An arginine in a loop, next to a tyrosine, gives this site a positive charge beside an aromatic ring. Both belong to our target, an FAD-binding FR-type domain-containing protein from Photobacterium.

Target sequence: MERTITQSTTPFKFVSMEWLNAHTLSLKLQPERPYPYRAGQYLALPLPASQKSMPFSIASKPTLVEGQKGNDHAAIEIQIGGVLPNSDLALDIAQFRSHWLHQQSLFLGPAAGDAYFRETNNPITVIAGGSGFSYAKSVVLEALSQPDTSSITLYWGAKSLADLYEHEAMMALSKQHPQFEYVPVVESLSSKSKAKAGDATKLHQGKLLDIFFANTSLKEEQDIYLCGRYQMVQTAYQQIVAINPELANRVHSDALPPQSVREKNHV

Starting nanobody: QLQLVESGGGLVQAGGSLRLSCTASGSIPFMGWFRQGPGKEREFVASIDWGGRLIYYVDSVKGRFTISRDNAKNTLYLQMNSLKSEDTAVYYCAAKEGFSSGDYDHWGKGTRVTVSS

Predicted structure:
């Protein structure tokens, strides 16, 4: 019989709840004890009205004093997408707001996930589909905090410009950091969106992976981080490895097996 | 298309045990078990991430059910001990492909568990 691992919880206080667009909520939480995690990890969020616990990417980065030193009380960010009116998830969000108003703590288990940021000198590419951006944000912010990362490129794809819910923030971050290139990709543009995009941004229209493969050389050693729908990640991985098999263990995603398992499957 | 196939359901006496299996056609980072009893809504039972670090149970099954996975076989398990008549349900395997919403994306067809008194 396999043994269940008992997990301890950490109390968190609510810091803010802000809508990033009509369907995506930013939730910022302050741990009451040190909460170690690595950029690109996730945690389970209890959703009582939905009667389940669900994994959510931690969209923030850990503090500079490494998450293991025990003095890190910095707030974390969770981005909750797909919130529809009158849904069970909307009721859970209302309960979080009630907890905030009554100064009640939220208890969260430890962070998990193996697709966390790798401390290398390699060029970094992050490919995010839709609300997979929460994972990408964590990795990009962590990479930018490293003194020896040579280049960072984010491809962020969505159906429409409105779904790029931190588009302006990524544009600003790219202007602030010459090593960071932000490549927004949308499947469609309305006439109003085209007018806005033409005035303010370098926006690609097309399929996310088509833009990525057209603009990225895969010949050099590099780290590639993938987040989004399962099929997009599988397609990207298969094509990356077909072009350069030596990258099989430099592609990181929660939708892929750990690299040790992948090495065995490619023998 | 990701496929999930459950097995291991059956008839068992109260206090007995069963082990459910769910074979996935590919690697999925987060999987869970749900159940739907007669005349009831589908309810969450347990979930597990790929590494086995995030494991969660509904309160009614804690201490009696154990979720686990064999990642080499792409197989999810639910060991059910000390079964009660209220555990009678169709059990569904579910998989979640992204960590930004509260919904599971893929579902199996279910396997029936009947607990007799």
């Amino acid at each position: 019989m396999e043994r269940t691992i008992t997990q301890s919880t950490t109390p968190f206080k609510f810091v803010s709840m802000e809508w990033l667009n009509a369907h995506t909520l930013s939730l910022k939480l302050q741990p009451e004890r040190p909460y170690p995690y690595r950029a690109g990890q996730y945690l389970a969020l209890p959703l009582p009205a939905s009667q389940k616990s669900m994994p959510f990417s931690i969209a923030s980065k850990p503090t500079l004093v490494e998450g293991q030193k025990g003095n890190d009380h910095a707030a974390i960010e969770i981005q909750i997408g797909g919130v529809l009116p009158n849904s069970d998830l909307a009721l859970d969000i209302a309960q979080f707001r009630s907890h905030w108003l009554h100064q009640q703590s939220l208890f969260l288990g430890p962070a998990a996930g193996d697709a966390y940021f790798r401390e290398t000198n390699n060029p970094i590419t992050v490919i995010a589909g839709g609300s997979g951006f929460s994972y990408a944000k964590s990795v990009v912010l962590e990479a930018l905090s490293q003194p020896d990362t040579s280049s960072i490129t984010l491809y962020w794809g969505a159906k429409s410009l409105a779904d790029l819910y931190e588009h302006e923030a990524m544009m600003a971050l790219s202007k602030q950091h010459p090593q960071f290139e932000y490549v927004p990709v949308v499947e469609s543009l309305s006439s109003k969106s085209k007018a806005k995009a033409g005035d303010a941004t370098k926006l690609h229209q097309g399929k996310l992976l088509d833009i990525f493969f057209a603009n990225t050389s895969l010949k050099e050693e590099q780290d590639i981080y993938l987040c989004g729908r399962y099929q997009m990640v599988q397609t990207a991985y298969q094509q990356i490895v077909a072009i350069n098999p030596e990258l099989a263990n430099r592609v990181h995603s929660d939708a892929l097996p750990p690299q040790s398992v992948r090495e065995k499957n490619h023998v | 298309q990701l496929q999930l196939v459950e097995s291991g359901g059956g008839l068992v006496q109260a206090g007995g045990s069963l082990r459910l299996s769910c074979t996935a056609s590919g690697s999925i980072p987060f999987m869970g078990w749900f159940r739907q009893g007669p005349g009831k809504e589908r309810e969450f039972v347990a979930s597990i991430d790929w590494g086995g670090r995030l494991i969660y149970y509904v309160d009614s099954v804690k201490g009696r059910f154990t979720i686990s996975r064999d990642n080499a076989k792409n197989t999810l398990y639910l060991q059910m001990n000390s079964l009660k008549s209220e555990d009678t349900a169709v059990y569904y395997c579910a998989a979640k492909e992204g960590f930004s919403s509260g919904d599971y994306d893929h579902w199996g067809k279910g396997t029936r568990v009947t607990v007799s008194s």

Numbering runs sequentially along each chain and follows no antibody scheme. All structures and outcomes here come from computation, not from experiment. Each step makes substitutions in the working design, the best nanobody so far.

Problem: What happens with D49L, in the nanobody's CDR2 loop?

Solution: It is predicted to diminish binding sharply, so D49 stays. The aspartate rests against target Y42 and hydrogen-bonds to it. Leucine's side chain cannot make that bond, which may explain why the variant finds no reliable placement.

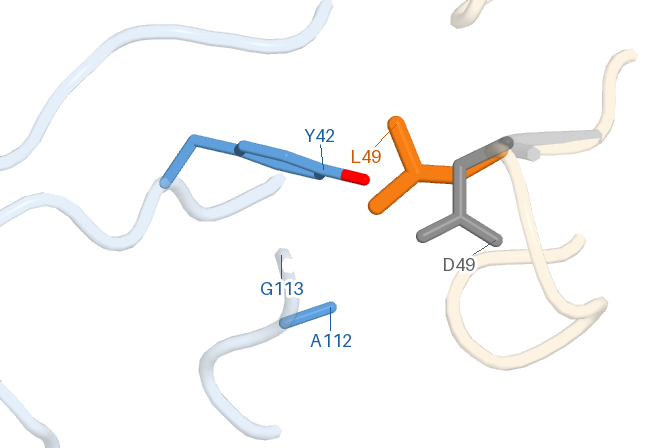
D49L overlaid on the earlier pose near target Y42, with the old side chain gray, the new one orange and target residues blue. These views use one predicted model apiece and draw its polar contacts as dashes; the text follows the consensus of the predictions, so the two can differ.

Problem: How does L54I in CDR2 fare alongside S100A and S101Y in CDR3?

Solution: The trio underperforms badly in silico and is dropped. Binder L54 lies against target Y42, L43, A44 and A112, binder S100 hydrogen-bonds to target G81 and S131, and binder S101 only grazes the surface. The variant has no dependable pose, and we cannot single out a cause.

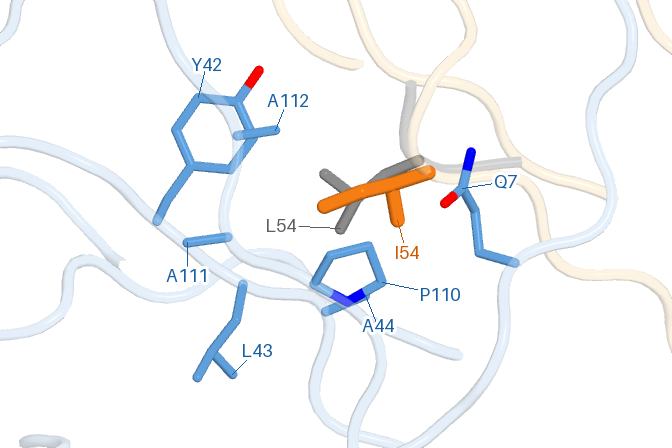
L54I beside target Y42, L43, A44 and A112.

Problem: What if L54I comes with S47F, just before CDR2, and Y104R in CDR3?

Solution: Predicted binding diminishes, and we keep the starting design. The pose shifts: F47 reaches target P55, but I54 loses target A44 and R104 largely gives up the tyrosine's contact with target M54. Binder F99 also loses target P55 and its backbone bond to target S57. These losses plausibly outweigh the gains.

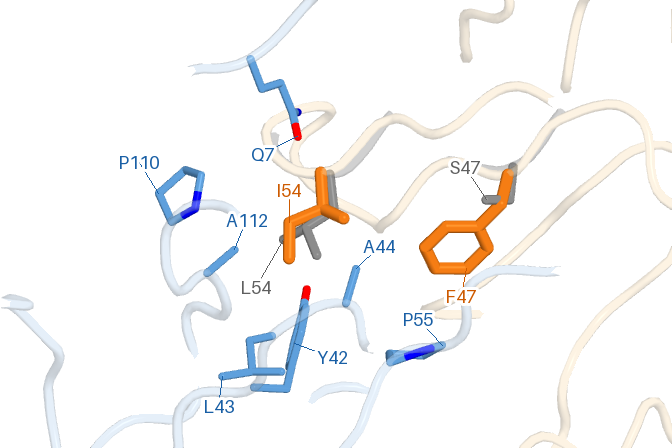
L54I and S47F with target Y42, A44 and P55.

Problem: What does shortening a CDR3 acid, E97D, do?

Solution: It outperforms in silico and becomes the working design. D97 still touches target R229 and Y230 and bonds to the latter's backbone, but gives up the salt bridge to R229. Binder D105 now makes that bridge, while binder L2 meets target Y230. The shorter side chain may make room for these partners.

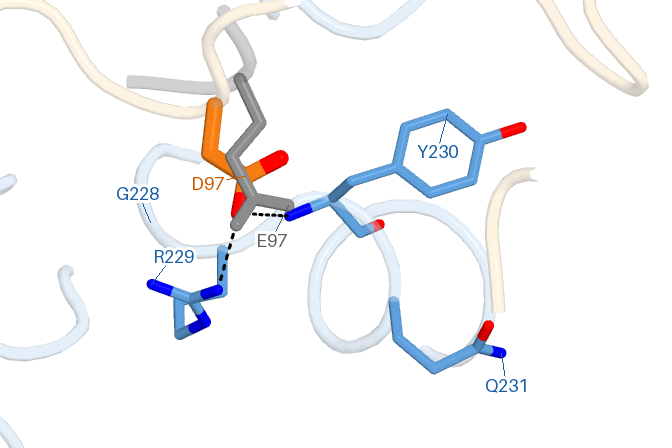
E97D next to target R229 and Y230.

Problem: Where do R53N in CDR2 and D103E and Y104F in CDR3 take us?

Solution: Predicted binding is essentially unchanged, and none is kept. Position 53 loses its backbone hydrogen bond to target Q7, the longer E103 forms a salt bridge with target K52, and F104 covers target M54 as tyrosine does. Gain and loss may cancel.

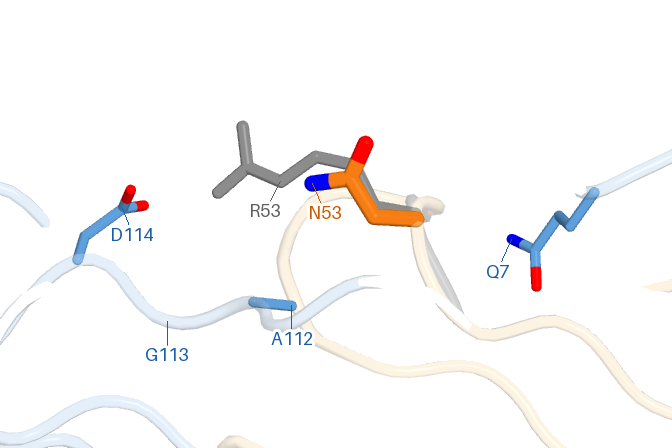
R53N near target Q7 and A112.

Problem: Suppose we exchange a CDR1 ring for a flexible chain, F30M?

Solution: The variant underperforms in silico, so F30 remains. Both side chains contact target P55, and the contacts alone do not explain the result. A flat aromatic face may simply fit the proline ring better.

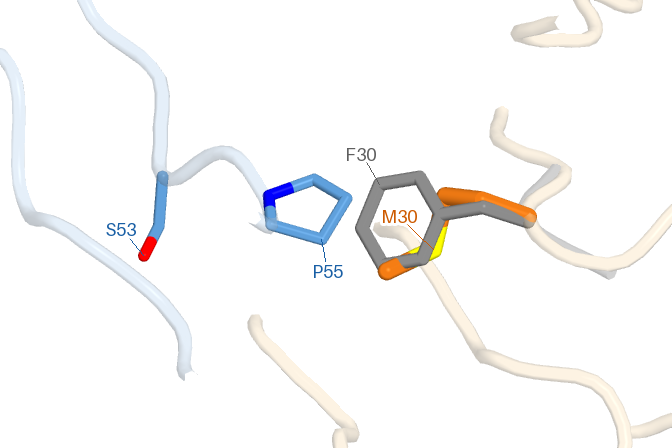
F30M beside target S53 and P55.

Problem: What comes of adding a methyl group through S47T?

Solution: It is predicted to diminish binding and is set aside. Either residue only brushes target S53. Elsewhere, binder D103 gains a salt bridge to target K52 while binder I28 loses target Y230, so the cost seems indirect.

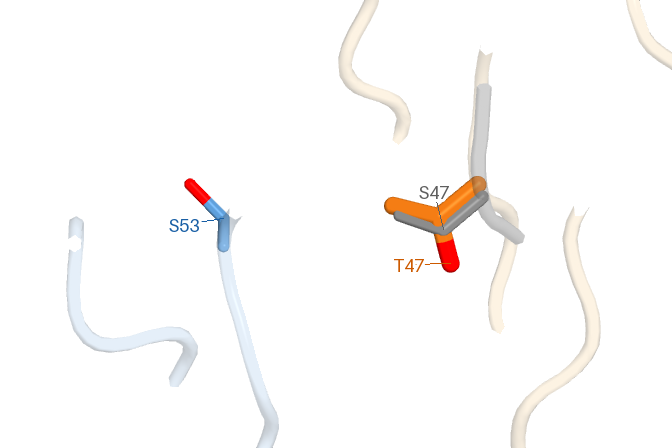
S47T near target S53.

Problem: How about S27A and F30T in CDR1, with D105N in CDR3?

Solution: Predicted binding falls steeply, and we discard all three. The original residues touch target P257, lie against target P55 and pair with target R229, respectively. With all of them altered, no trustworthy pose emerges, and we cannot apportion the blame.

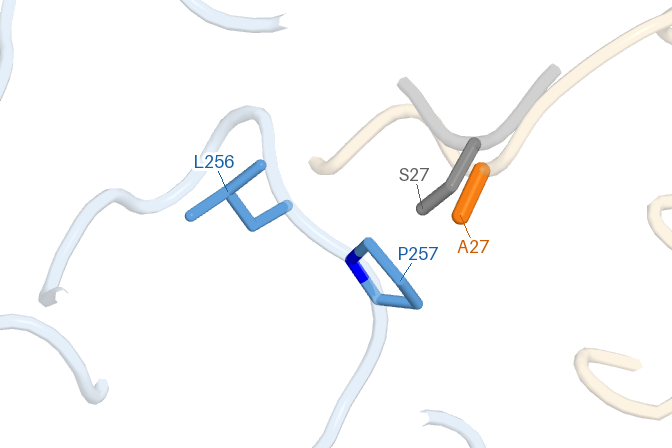
S27A by target L256 and P257.

Problem: What do you expect from W50Y and G51R in CDR2, with K96I in CDR3?

Solution: Together they are predicted to boost binding, and all join the working design. Where glycine has no steady contact, R51 forms a salt bridge with target D114. The smaller Y50 keeps target P258 but releases P257, and I96 lies against the nonpolar target M54 and P55, as lysine does, without the charge. The new bridge is a tempting explanation, but no variant isolates it.

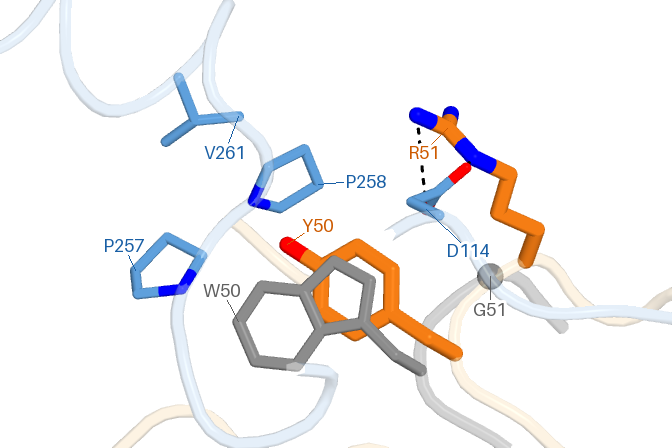
W50Y and G51R with target D114, P257 and P258.

Problem: What does F30T do alone?

Solution: It underperforms by a wide margin in silico, and phenylalanine stays. Threonine still touches target P55, but it is small and polar. Taken with the milder loss for methionine, this suggests that the proline favors a broad nonpolar partner.

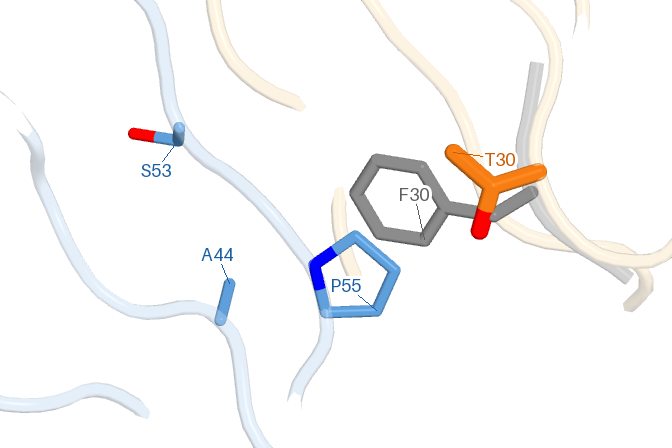
F30T near target A44, S53 and P55.

Problem: How does the design respond to Y50M and I55W in CDR2, plus G102W in CDR3?

Solution: Modelled binding diminishes, so the working design stands. W55 keeps its backbone bond to target Q7 and adds packing against target I5, T6 and Q7. W102 reaches target F56 and G82, where glycine makes only light contact. M50, however, loses the ring's hold on target P258. Added contact does not guarantee a better design.

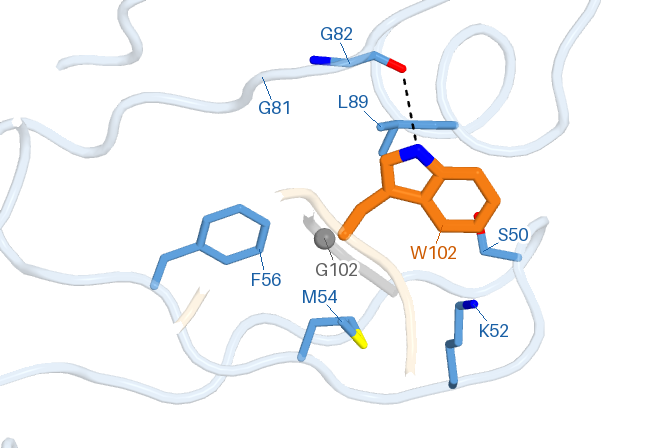
G102W among target M54, F56 and G82.

Problem: What follows from S27L in CDR1, with F99T and S101K in CDR3?

Solution: This set underperforms severely in silico and is not kept. Binder S27 touches target P257, binder F99 sits against target Y42 and P55, and binder S101 skims target G81. The variant cannot be placed reliably. Removing the F99 ring is a plausible cause, though untested alone.

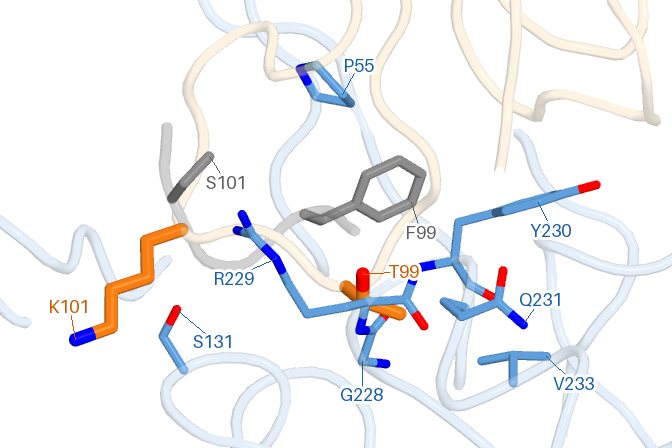
F99T and S101K overlaid on the earlier pose, near target P55, S131 and R229.

Problem: What if a CDR3 glycine gains a ring, G102F?

Solution: A large drop in predicted binding follows, and glycine stays. G102 lightly touches target K52, M54 and F56, whereas phenylalanine contacts target F56, I80, G81 and S131. Those gains do not explain the loss. Since the G102W combination also underperforms, though less, the loop may prefer glycine's small size or backbone freedom.

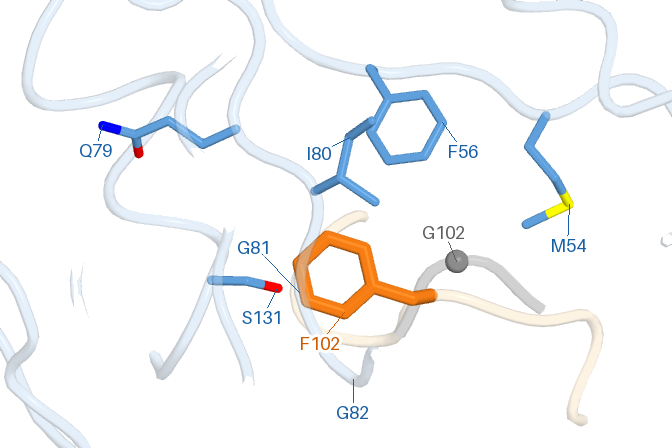
G102F among target F56, I80, G81 and S131.

Problem: What if another CDR3 glycine gains a charge, G98E?

Solution: The substitution is predicted to boost binding, and we carry it forward. Glycine has no lasting contact here, but glutamate hydrogen-bonds to target S131 and the backbone of G132, and forms a salt bridge with target R229. Hydrogen-bond donors beside a positive charge appear well suited to a carboxylate.

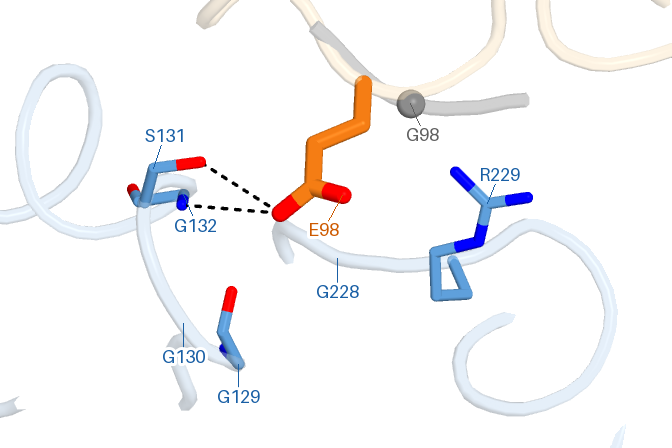
G98E with target S131, G132 and R229.

Problem: What is the effect of P29G in CDR1?

Solution: It underperforms in silico, so proline remains. P29 rests against target D254, which glycine hardly reaches. Binder R53 also loses target A112, binder Y56 loses target K52, and binder E98 loses its bond to target G132. A more flexible loop may unsettle the wider interface.

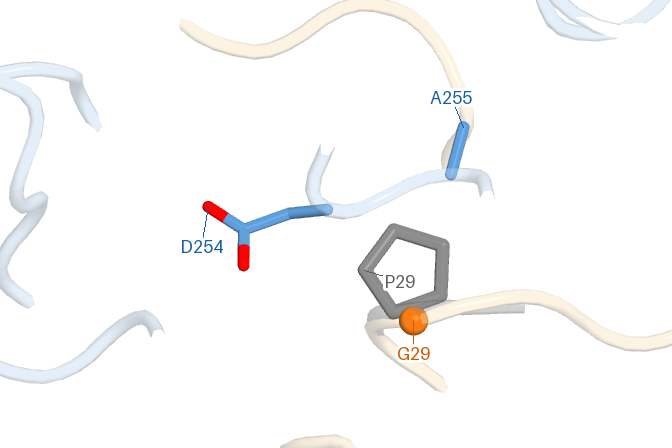
P29G beside target D254 and A255.

The best design overall carries W50Y, G51R, K96I, E97D and G98E, and far outperforms the starting nanobody in silico.

Final sequence: QLQLVESGGGLVQAGGSLRLSCTASGSIPFMGWFRQGPGKEREFVASIDYRGRLIYYVDSVKGRFTISRDNAKNTLYLQMNSLKSEDTAVYYCAAIDEFSSGDYDHWGKGTRVTVSS

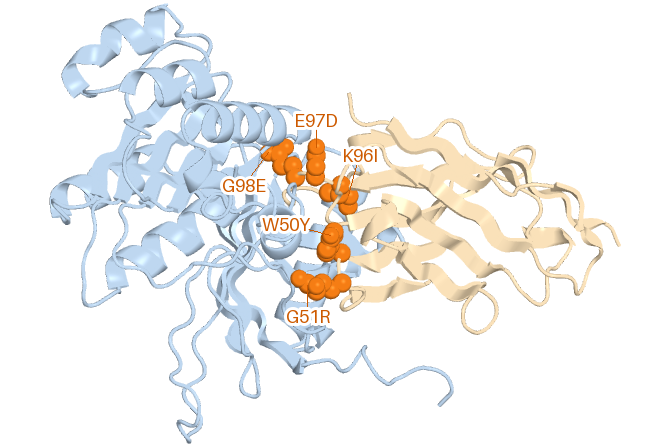
The whole final complex, with the target pale blue, the binder pale orange and side chains that differ from the start as orange spheres.

So what does this target want? The predictions favor acids around target R229: a short one at binder position 97, a glutamate at 98 that also reaches target S131 and G132, and the retained D105. Across target Y42 and P55, they favor the binder's aromatic F30 and hydrogen-bonding D49, probably supported by L54 and F99, which are changed only in combinations. Binder Y50, R51 and I96 are favored as a set, placing a ring on target P258, a positive charge by target D114 and a nonpolar chain on target M54. The predictions argue against leucine at binder position 49, methionine or threonine at 30, threonine at 47, glycine at 29 and a bulky ring at 102.